# Nanobody swaps against a bacterial four helix bundle protein

The target was a bacterial four helix bundle protein, or possibly one domain of it: MLEVVEDRKALSFEDLEVWQKSFAASIVVHKQSLLFPKMEQYALADQIRRASKSICANIAEGFVKQRMSRAEFKRFLSMALGSANEMLVWLKYCLELKYIDDDLCQSLASEYSSICKMLNVLHTKA

The starting binder was a nanobody (VHH), numbered sequentially along its chain: EVQLVESGGGLVQAGGSLRLSCVASGISIRYALLAWYRQPPGNERDWVATITSDNAKYADSVKGRFTVSRDNAKNTLYLQMNSLEPEDTATYYCWDYANLIWGQGTLVTVSS

This is the structural model for those sequences.
Amino acid sequence: MLEVVEDRKALSFEDLEVWQKSFAASIVVHKQSLLFPKMEQYALADQIRRASKSICANIAEGFVKQRMSRAEFKRFLSMALGSANEMLVWLKYCLELKYIDDDLCQSLASEYSSICKMLNVLHTKA
Amino acid sequence: EVQLVESGGGLVQAGGSLRLSCVASGISIRYALLAWYRQPPGNERDWVATITSDNAKYADSVKGRFTVSRDNAKNTLYLQMNSLEPEDTATYYCWDYANLIWGQGTLVTVSS
């Protein structure tokens, strides 16, 4: 056992609420995108899978770097925020093109809007 | 390994209320995207409501009468049904969008 116990608990990026929300949403997006028309598998489906997963990856990388550099933490949160805003655009296409049921699509859009707000708060406080 | 178990169905008079439960195991419902569906006798499953971590959306036919909520400590999703009408008679199912699983259903019968 190499870990030294300090005055506080060690936290993983998996403990962050915004990460948990982003991950849960990304799994739903992934599975829904597999049902898109075949032509979209190289287009919108690929875009939406990449954007949704990039949020999670950038939050995780920022988390690791926060102990060493506040500027790096902010940079990765900005990239995650960019990808979350990208999801809002892609979900508008999904709604308009009927690739995802309207009710679920609007629920996902609401979820990513919440993720954007959480990321903006974290970025401001960093 | 992931399971959803609905309960709380039964016979109720029109105008009455009922609360359904969907207990999840193998997943945390805290940030899950979950839904309630219902299947009237002899018909297909109809969407009732979807809940996200922050919000809920409802079919027009149930707006104002039904409310979804979750209890993270009990890992349970609820459907509160008020002002029940005979056309609400159905088997009600819980659905998990991420794991693509249904519960076994719970029957609600609304009598005149």
């Amino acid at each position: 056992m190499l870990e030294v116990v300090e005055d506080r608990k060690a936290l993983s990026f998996e403990d962050l609420e915004v990460w948990q929300k982003s991950f849960a949403a990304s799994i739903v997006v992934h599975k829904q995108s597999l049902l898109f028309p075949k032509m979209e598998q190289y287009a919108l489906a690929d875009q939406i899978r990449r954007a949704s997963k990039s949020i999670c990856a950038n939050i995780a990388e920022g988390f690791v770097k926060q102990r060493m550099s506040r500027a790096e933490f902010k940079r990765f949160l900005s990239m995650a925020l960019g990808s979350a805003n990208e999801m809002l655009v892609w979900l508008k296409y999904c709604l308009e093109l009927k690739y995802i049921d309207d009710d679920l699509c609007q629920s996902l859009a609401s979820e990513y809007s919440s993720i954007c707000k959480m990321l903006n708060v974290l970025h401001t406080k960093a | 390994e992931v399971q959803l178990v609905e309960s709380g169905g039964g016979l109720v008079q029109a105008g009455g209320s009922l609360r359904l439960s969907c207990v999840a195991s193998g997943i945390s419902i805290r940030y899950a995207l979950l839904a309630w569906y219902r299947q009237p006798p002899g018909n297909e499953r109809d969407w009732v409501a979807t809940i996200t971590s922050d919000n809920a959306k409802y079919a027009d036919s149930v707006k104002g009468r039904f409310t979804v909520s979750r209890d993270n400590a009990k890992n349970t999703l609820y459907l509160q049904m008020n002002s029940l009408e005979p056309e609400d008679t159905a088997t009600y199912y819980c659905w998990d969008y991420a794991n693509l699983i249904w519960g076994q259903g719970t029957l609600v019968t609304v009598s005149s």

All complexes described here were computed models, and the binding outcomes drawn from them were predictions rather than measurements.

## Trial 1: Asp54→Trp

The CDR2 swap Asp54→Trp was predicted to be damaging, and the starting design remained the running best. The aspartate had formed a salt bridge with target Lys21 and a hydrogen bond with target Ser114, although it lay near the like charge of target Glu111. The tryptophan variant could not be placed reliably, so its contacts were unknown. Losing the charge pair probably cost more than any relief from repulsion.

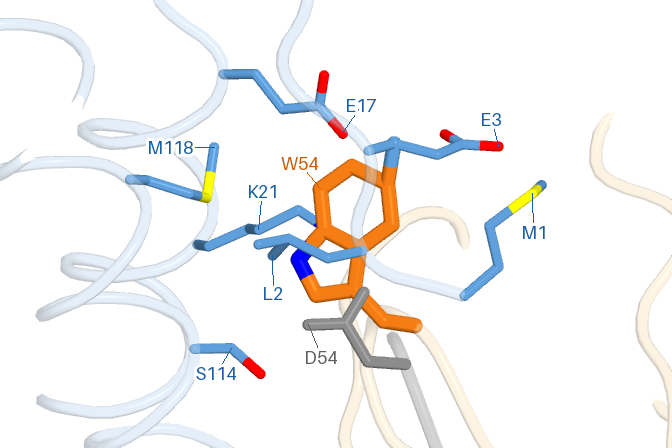
Asp54→Trp, with the old side chain in gray, the new one in orange, and target residues including Glu17, Lys21 and Ser114 in blue. Here and below, any dashes link polar atoms that lie close in one sampled model; some don't hold up in repeat predictions, and the text doesn't count them.

## Trial 2: Tyr97→Asn

Tyr97→Asn, in CDR3, gave a large predicted loss and was dropped. The tyrosine had rested against Val28 and Leu104, two nonpolar residues on the target's helices. The variant's position on the target was uncertain, but a short, polar amide would be expected to cover this patch poorly.

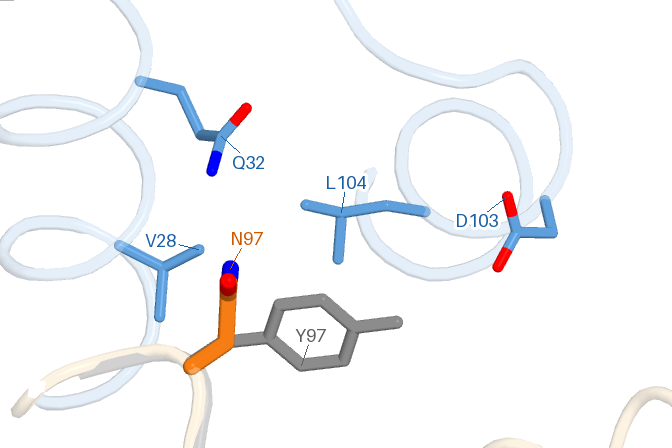
Tyr97→Asn laid onto the earlier design's pose, beside target Val28, Gln32, Asp103 and Leu104.

## Trial 3: Leu33→Phe

With Leu33→Phe in CDR1, predicted binding was greatly improved, and the variant became the running best. Leucine had touched target Val28 and Leu108. Phenylalanine kept both and also reached target Ala25 and Glu111, while binder Thr52 lost its contact with target Ser107. The broader, flat ring probably filled the space against the helices more completely.

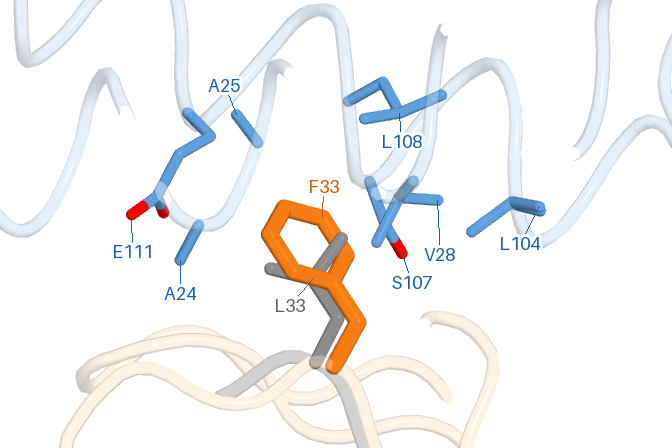
Leu33→Phe among target residues including Ala25, Val28, Leu108 and Glu111.

## Trial 4: Thr50→Tyr

The predicted effect of Thr50→Tyr in CDR2 was strongly negative, so threonine stayed. It had only grazed target Asp103 and Ser107, leaving little contact to lose. No dependable binding arrangement emerged for the variant. One possible reading was that a long, rigid ring did not fit the space available.

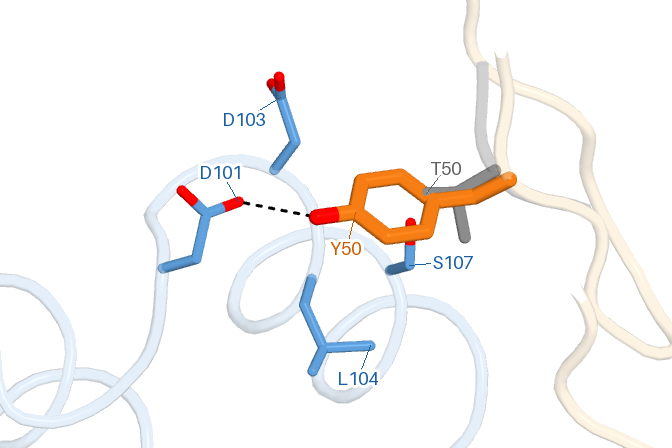
Thr50→Tyr with target Asp101, Asp103, Leu104 and Ser107.

## Trial 5: Lys57→Arg

Lys57→Arg, also in CDR2, was predicted to be advantageous and joined Phe33 in the running best. Lysine had leaned on target Gln106. Arginine kept that contact, added a hydrogen bond to the same residue and lay against target Ser107 as well. Both side chains are positively charged, so the gain more likely came from the wider contact than from charge.

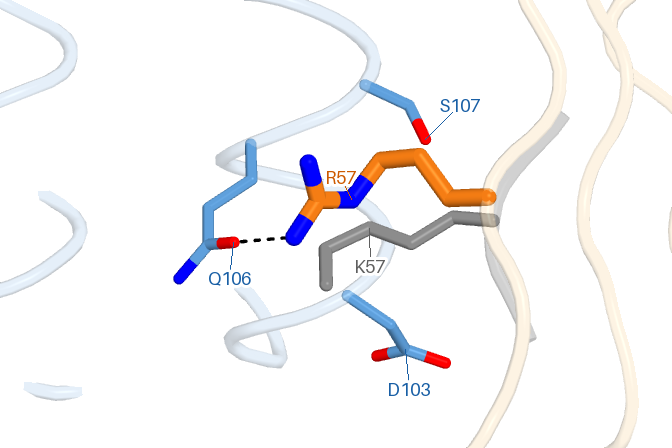
Lys57→Arg beside target Asp103, Gln106 and Ser107.

## Trial 6: Tyr97→Arg

Predicted binding was reduced by Tyr97→Arg, and the swap was not kept. Of the tyrosine's two target partners, arginine retained Leu104 and gave up Val28. It formed salt bridges with target Asp101 and Asp103 and a backbone hydrogen bond with target Gln32.

Elsewhere, binder Tyr31 and Thr50 gained hydrogen bonds to target Gln20 and Asp103, respectively. Binder Phe33 traded target Ala25 for Ser107, and binder Ala98 lost its backbone hydrogen bond to target Lys31. The new polar contacts apparently did not repay what was lost, perhaps because charged groups must shed water to pair.

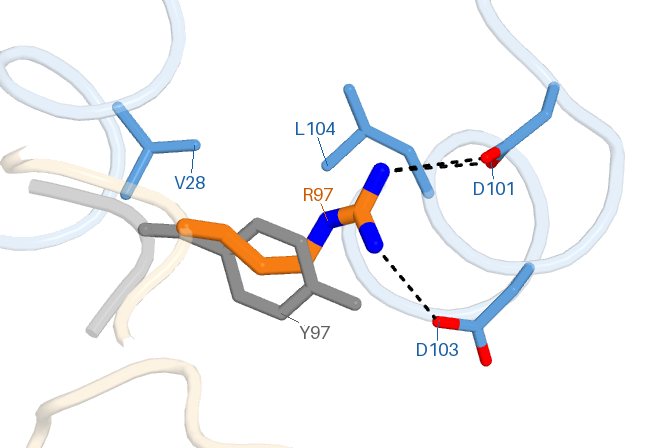
Tyr97→Arg with target Val28, Asp101, Asp103 and Leu104.

## Trial 7: Tyr97→Gly

Tyr97→Gly was predicted to be severely damaging and was discarded. Where the ring had covered target Val28 and Leu104, glycine only brushed target Val28 and Gln32. A new hydrogen bond from binder Arg57 to the backbone of target Asp103 did not compensate. Removing the side chain probably left the nonpolar patch uncovered and may also have loosened CDR3.

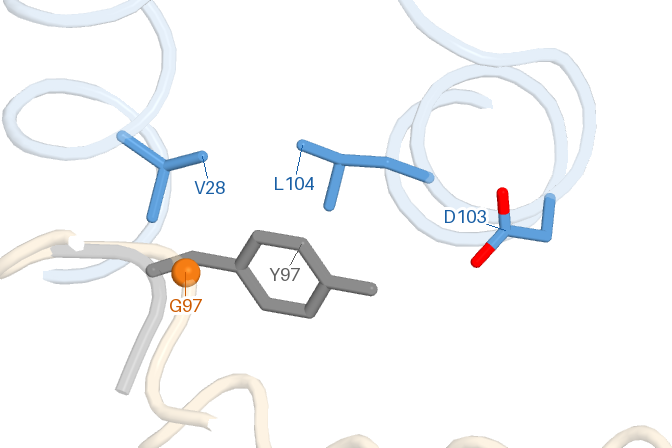
Tyr97→Gly near target Val28, Asp103 and Leu104.

## Trial 8: Arg57→Leu

Arg57→Leu left predicted binding essentially unchanged, and the running best kept arginine. Leucine lost the hydrogen bond to target Gln106 but still lay against that residue and target Ser107, which binder Phe33 now touched too. This suggested that the hydrogen bond and the charge were dispensable. What arginine and leucine shared, and lysine had lacked, was contact with both target residues.

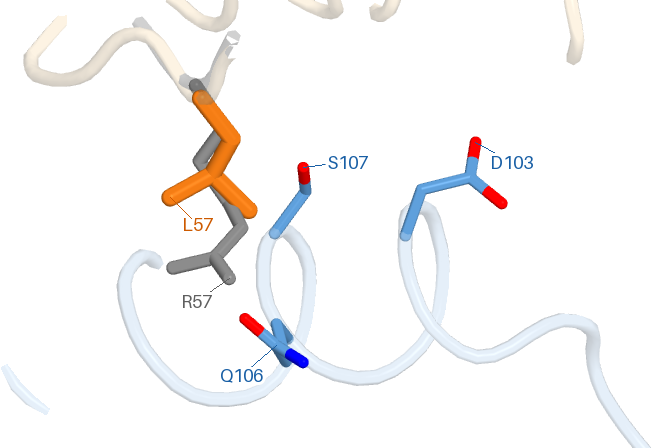
Arg57→Leu alongside target Asp103, Gln106 and Ser107.

## Trial 9: Ala98→Phe

A large predicted loss followed Ala98→Phe in CDR3, so alanine was retained. The backbone hydrogen bond to target Lys31 survived, and the new ring met target Phe23, Ala24 and Ile27. Binder Phe33 also gained contact with target Ala24. These added contacts did not explain the loss, although the ring may have been accommodated at the cost of crowding or loop strain.

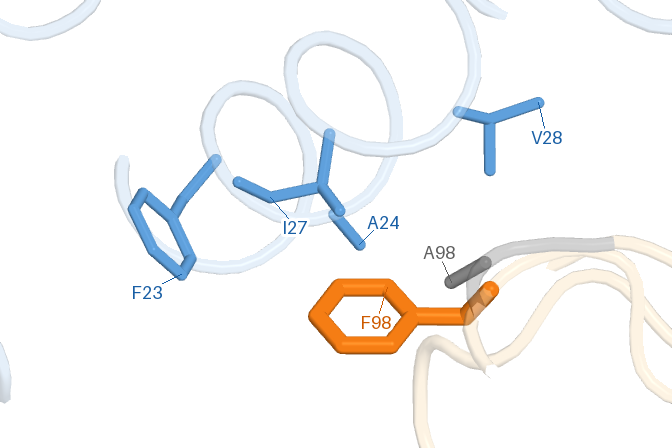
Ala98→Phe with target Phe23, Ala24, Ile27 and Val28.

## Trial 10: Thr50→Leu

Thr50→Leu brought a predicted gain and was carried forward with Phe33 and Arg57. Threonine had made only glancing contact with target Asp103 and Ser107, whereas leucine settled against target Leu104 and Ser107. A medium-sized nonpolar side chain seemed to suit the site, being long enough to reach the target's leucine without the rigid bulk of the tyrosine tried earlier.

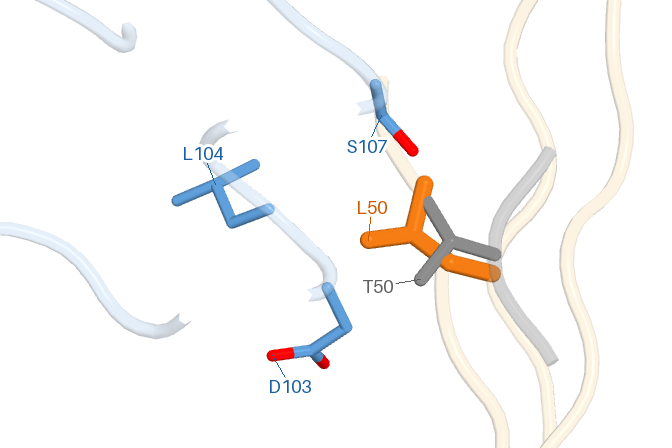
Thr50→Leu beside target Asp103, Leu104 and Ser107.

## Trial 11: Asp54→Tyr

For Asp54→Tyr the predicted effect was negative, and the running best stood. Tyrosine hydrogen-bonded to target Glu17 and rested along target Lys21. The swap removed a negative charge from the vicinity of target Glu17 and Glu111, but it also removed the salt bridge to target Lys21 and the hydrogen bond to target Ser114. As with tryptophan, the aspartate's interactions appeared to be worth more than an aromatic surface, despite its acidic neighbors.

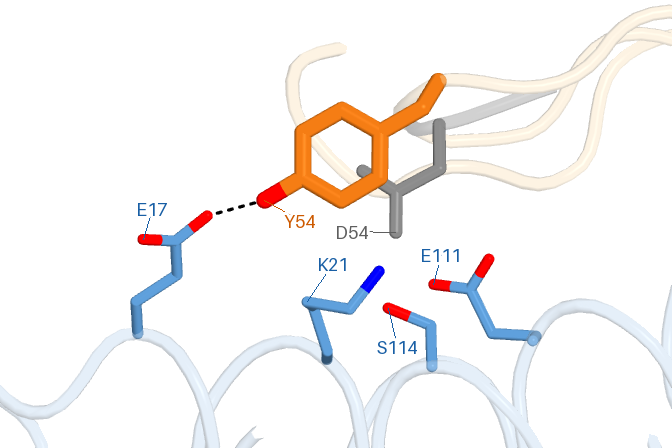
Asp54→Tyr among target Glu17, Lys21, Glu111 and Ser114.

## Trial 12: Leu50→Asn

Leu50→Asn reduced predicted binding and was set aside. Asparagine made a hydrogen bond to target Ser107 in place of leucine's close fit against target Leu104 and Ser107, and binder Thr52 regained its contact with that serine. Because asparagine and leucine are similar in size, the comparison pointed to nonpolar character as the useful property here.

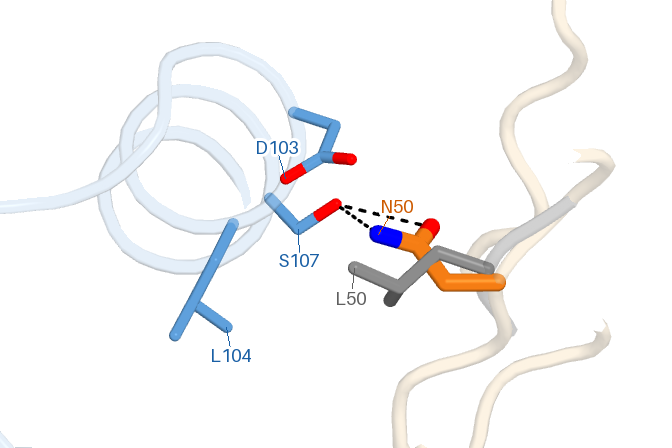
Leu50→Asn with target Asp103, Leu104 and Ser107.

## Trial 13: Tyr97→Ser

Predicted binding was sharply reduced with Tyr97→Ser, and tyrosine stayed in place. Serine still touched target Leu104 but no longer reached target Val28. Binder Tyr31 gained a hydrogen bond to target Gln20, and binder Phe33 gained contact with target Ser107, without offsetting the loss. Like asparagine and glycine, serine was probably too small to span the patch. The longer arginine had suffered less, in keeping with that reading.

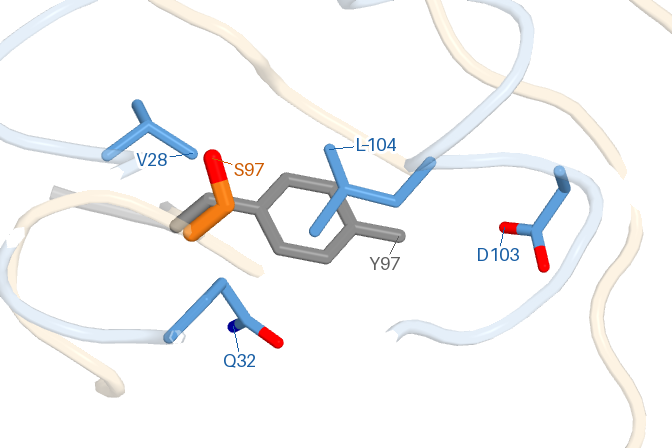
Tyr97→Ser near target Val28, Gln32, Asp103 and Leu104.

## Trial 14: Leu50→Lys

The swap Leu50→Lys was predicted to be highly damaging and was not adopted. Lysine left the leucine's partners, target Leu104 and Ser107, to form a salt bridge with target Asp101 and lie against target Asp103. Hydrogen bonds from binder Trp47 to target Asp103 and from binder Asp54 to target Ser114 also disappeared. As at binder position 97, pairing with the target's acidic residues seemed a poor exchange for nonpolar contact and existing hydrogen bonds.

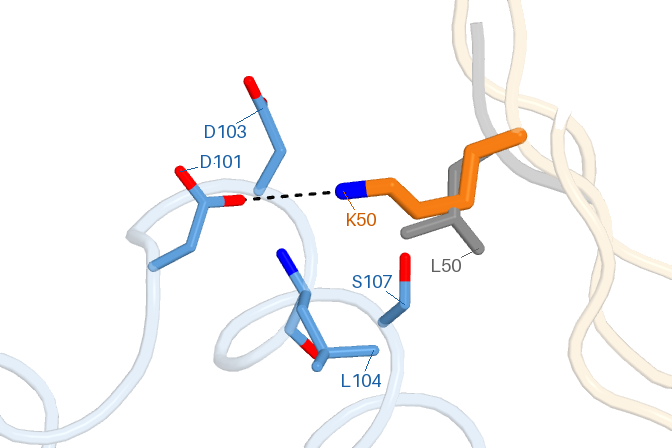
Leu50→Lys alongside target Asp101, Asp103, Leu104 and Ser107.

## Trial 15: Ala98→Val

Ala98→Val produced a predicted loss, leaving the running best as it was. Valine preserved the backbone hydrogen bond to target Lys31 and added contact with target Ile27, so the contacts again offered no explanation. The penalty was milder than with phenylalanine, consistent with a position that became less favorable as its side chain grew.

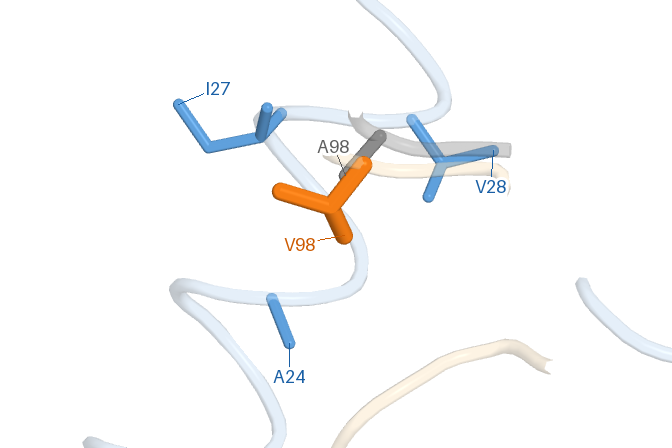
Ala98→Val beside target Ala24, Ile27 and Val28.

## Trial 16: Ser53→Gly

In CDR2, Ser53→Gly had a negative predicted effect, and serine was kept. It had hydrogen-bonded to both Lys21 and Glu111 of the target. Glycine made no lasting contact with the target, although binder Phe33 picked up target Ser107. The small hydroxyl group probably mattered as a link between the two charged residues, and glycine's flexibility may have added to the cost.

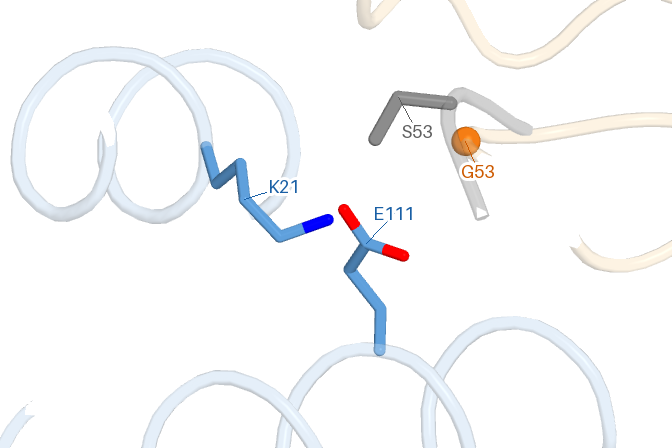
Ser53→Gly with target Lys21 and Glu111.

## Final design: Leu33→Phe, Thr50→Leu and Lys57→Arg

The best design overall carried these three swaps: EVQLVESGGGLVQAGGSLRLSCVASGISIRYAFLAWYRQPPGNERDWVALITSDNARYADSVKGRFTVSRDNAKNTLYLQMNSLEPEDTATYYCWDYANLIWGQGTLVTVSS

Its predicted binding was greatly improved over that of the starting nanobody, and its interface was modeled with confidence.

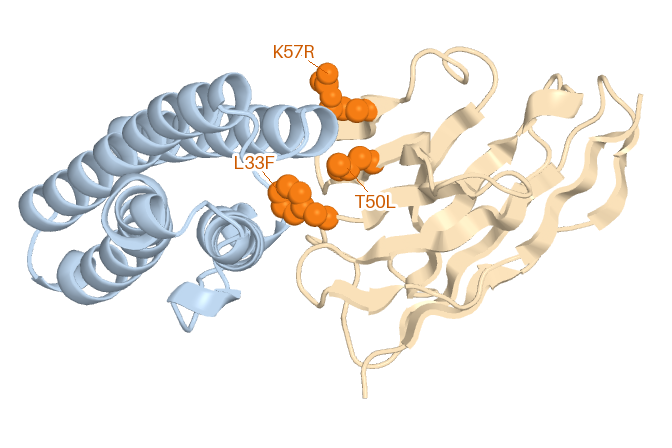
The whole final complex, with the target in pale blue, the binder in pale orange, and the changed side chains Phe33, Leu50 and Arg57 as orange spheres.

## What this target wanted from a binder

The predictions favored well-fitted nonpolar cover over the helical surface around target Val28, Leu104 and Leu108. On the binder, this meant phenylalanine at 33, which gave the largest gain, a tyrosine at 97 spanning target Val28 and Leu104, and a medium-sized aliphatic residue, leucine, at 50. At binder position 57, arginine and leucine served about equally, each lying across target Gln106 and Ser107.

Around target Lys21, Glu111 and Ser114, the predictions favored the binder's small polar residues Ser53 and Asp54. Binder position 98 did best as alanine, with a backbone hydrogen bond to target Lys31. Binder Tyr31, Trp47, Thr52 and Asn55 also contacted the target in the final model, but they were never swapped, so their importance was untested.

The predictions disfavored small or charged replacements for binder Tyr97, larger side chains at 98, aromatic rings at 54, glycine at 53, and tyrosine, asparagine or lysine at 50. Extra contacts alone were a poor guide: both swaps that made new salt bridges to the acidic patch at target Asp101 and Asp103 also gave up nonpolar contact, and both reduced predicted binding.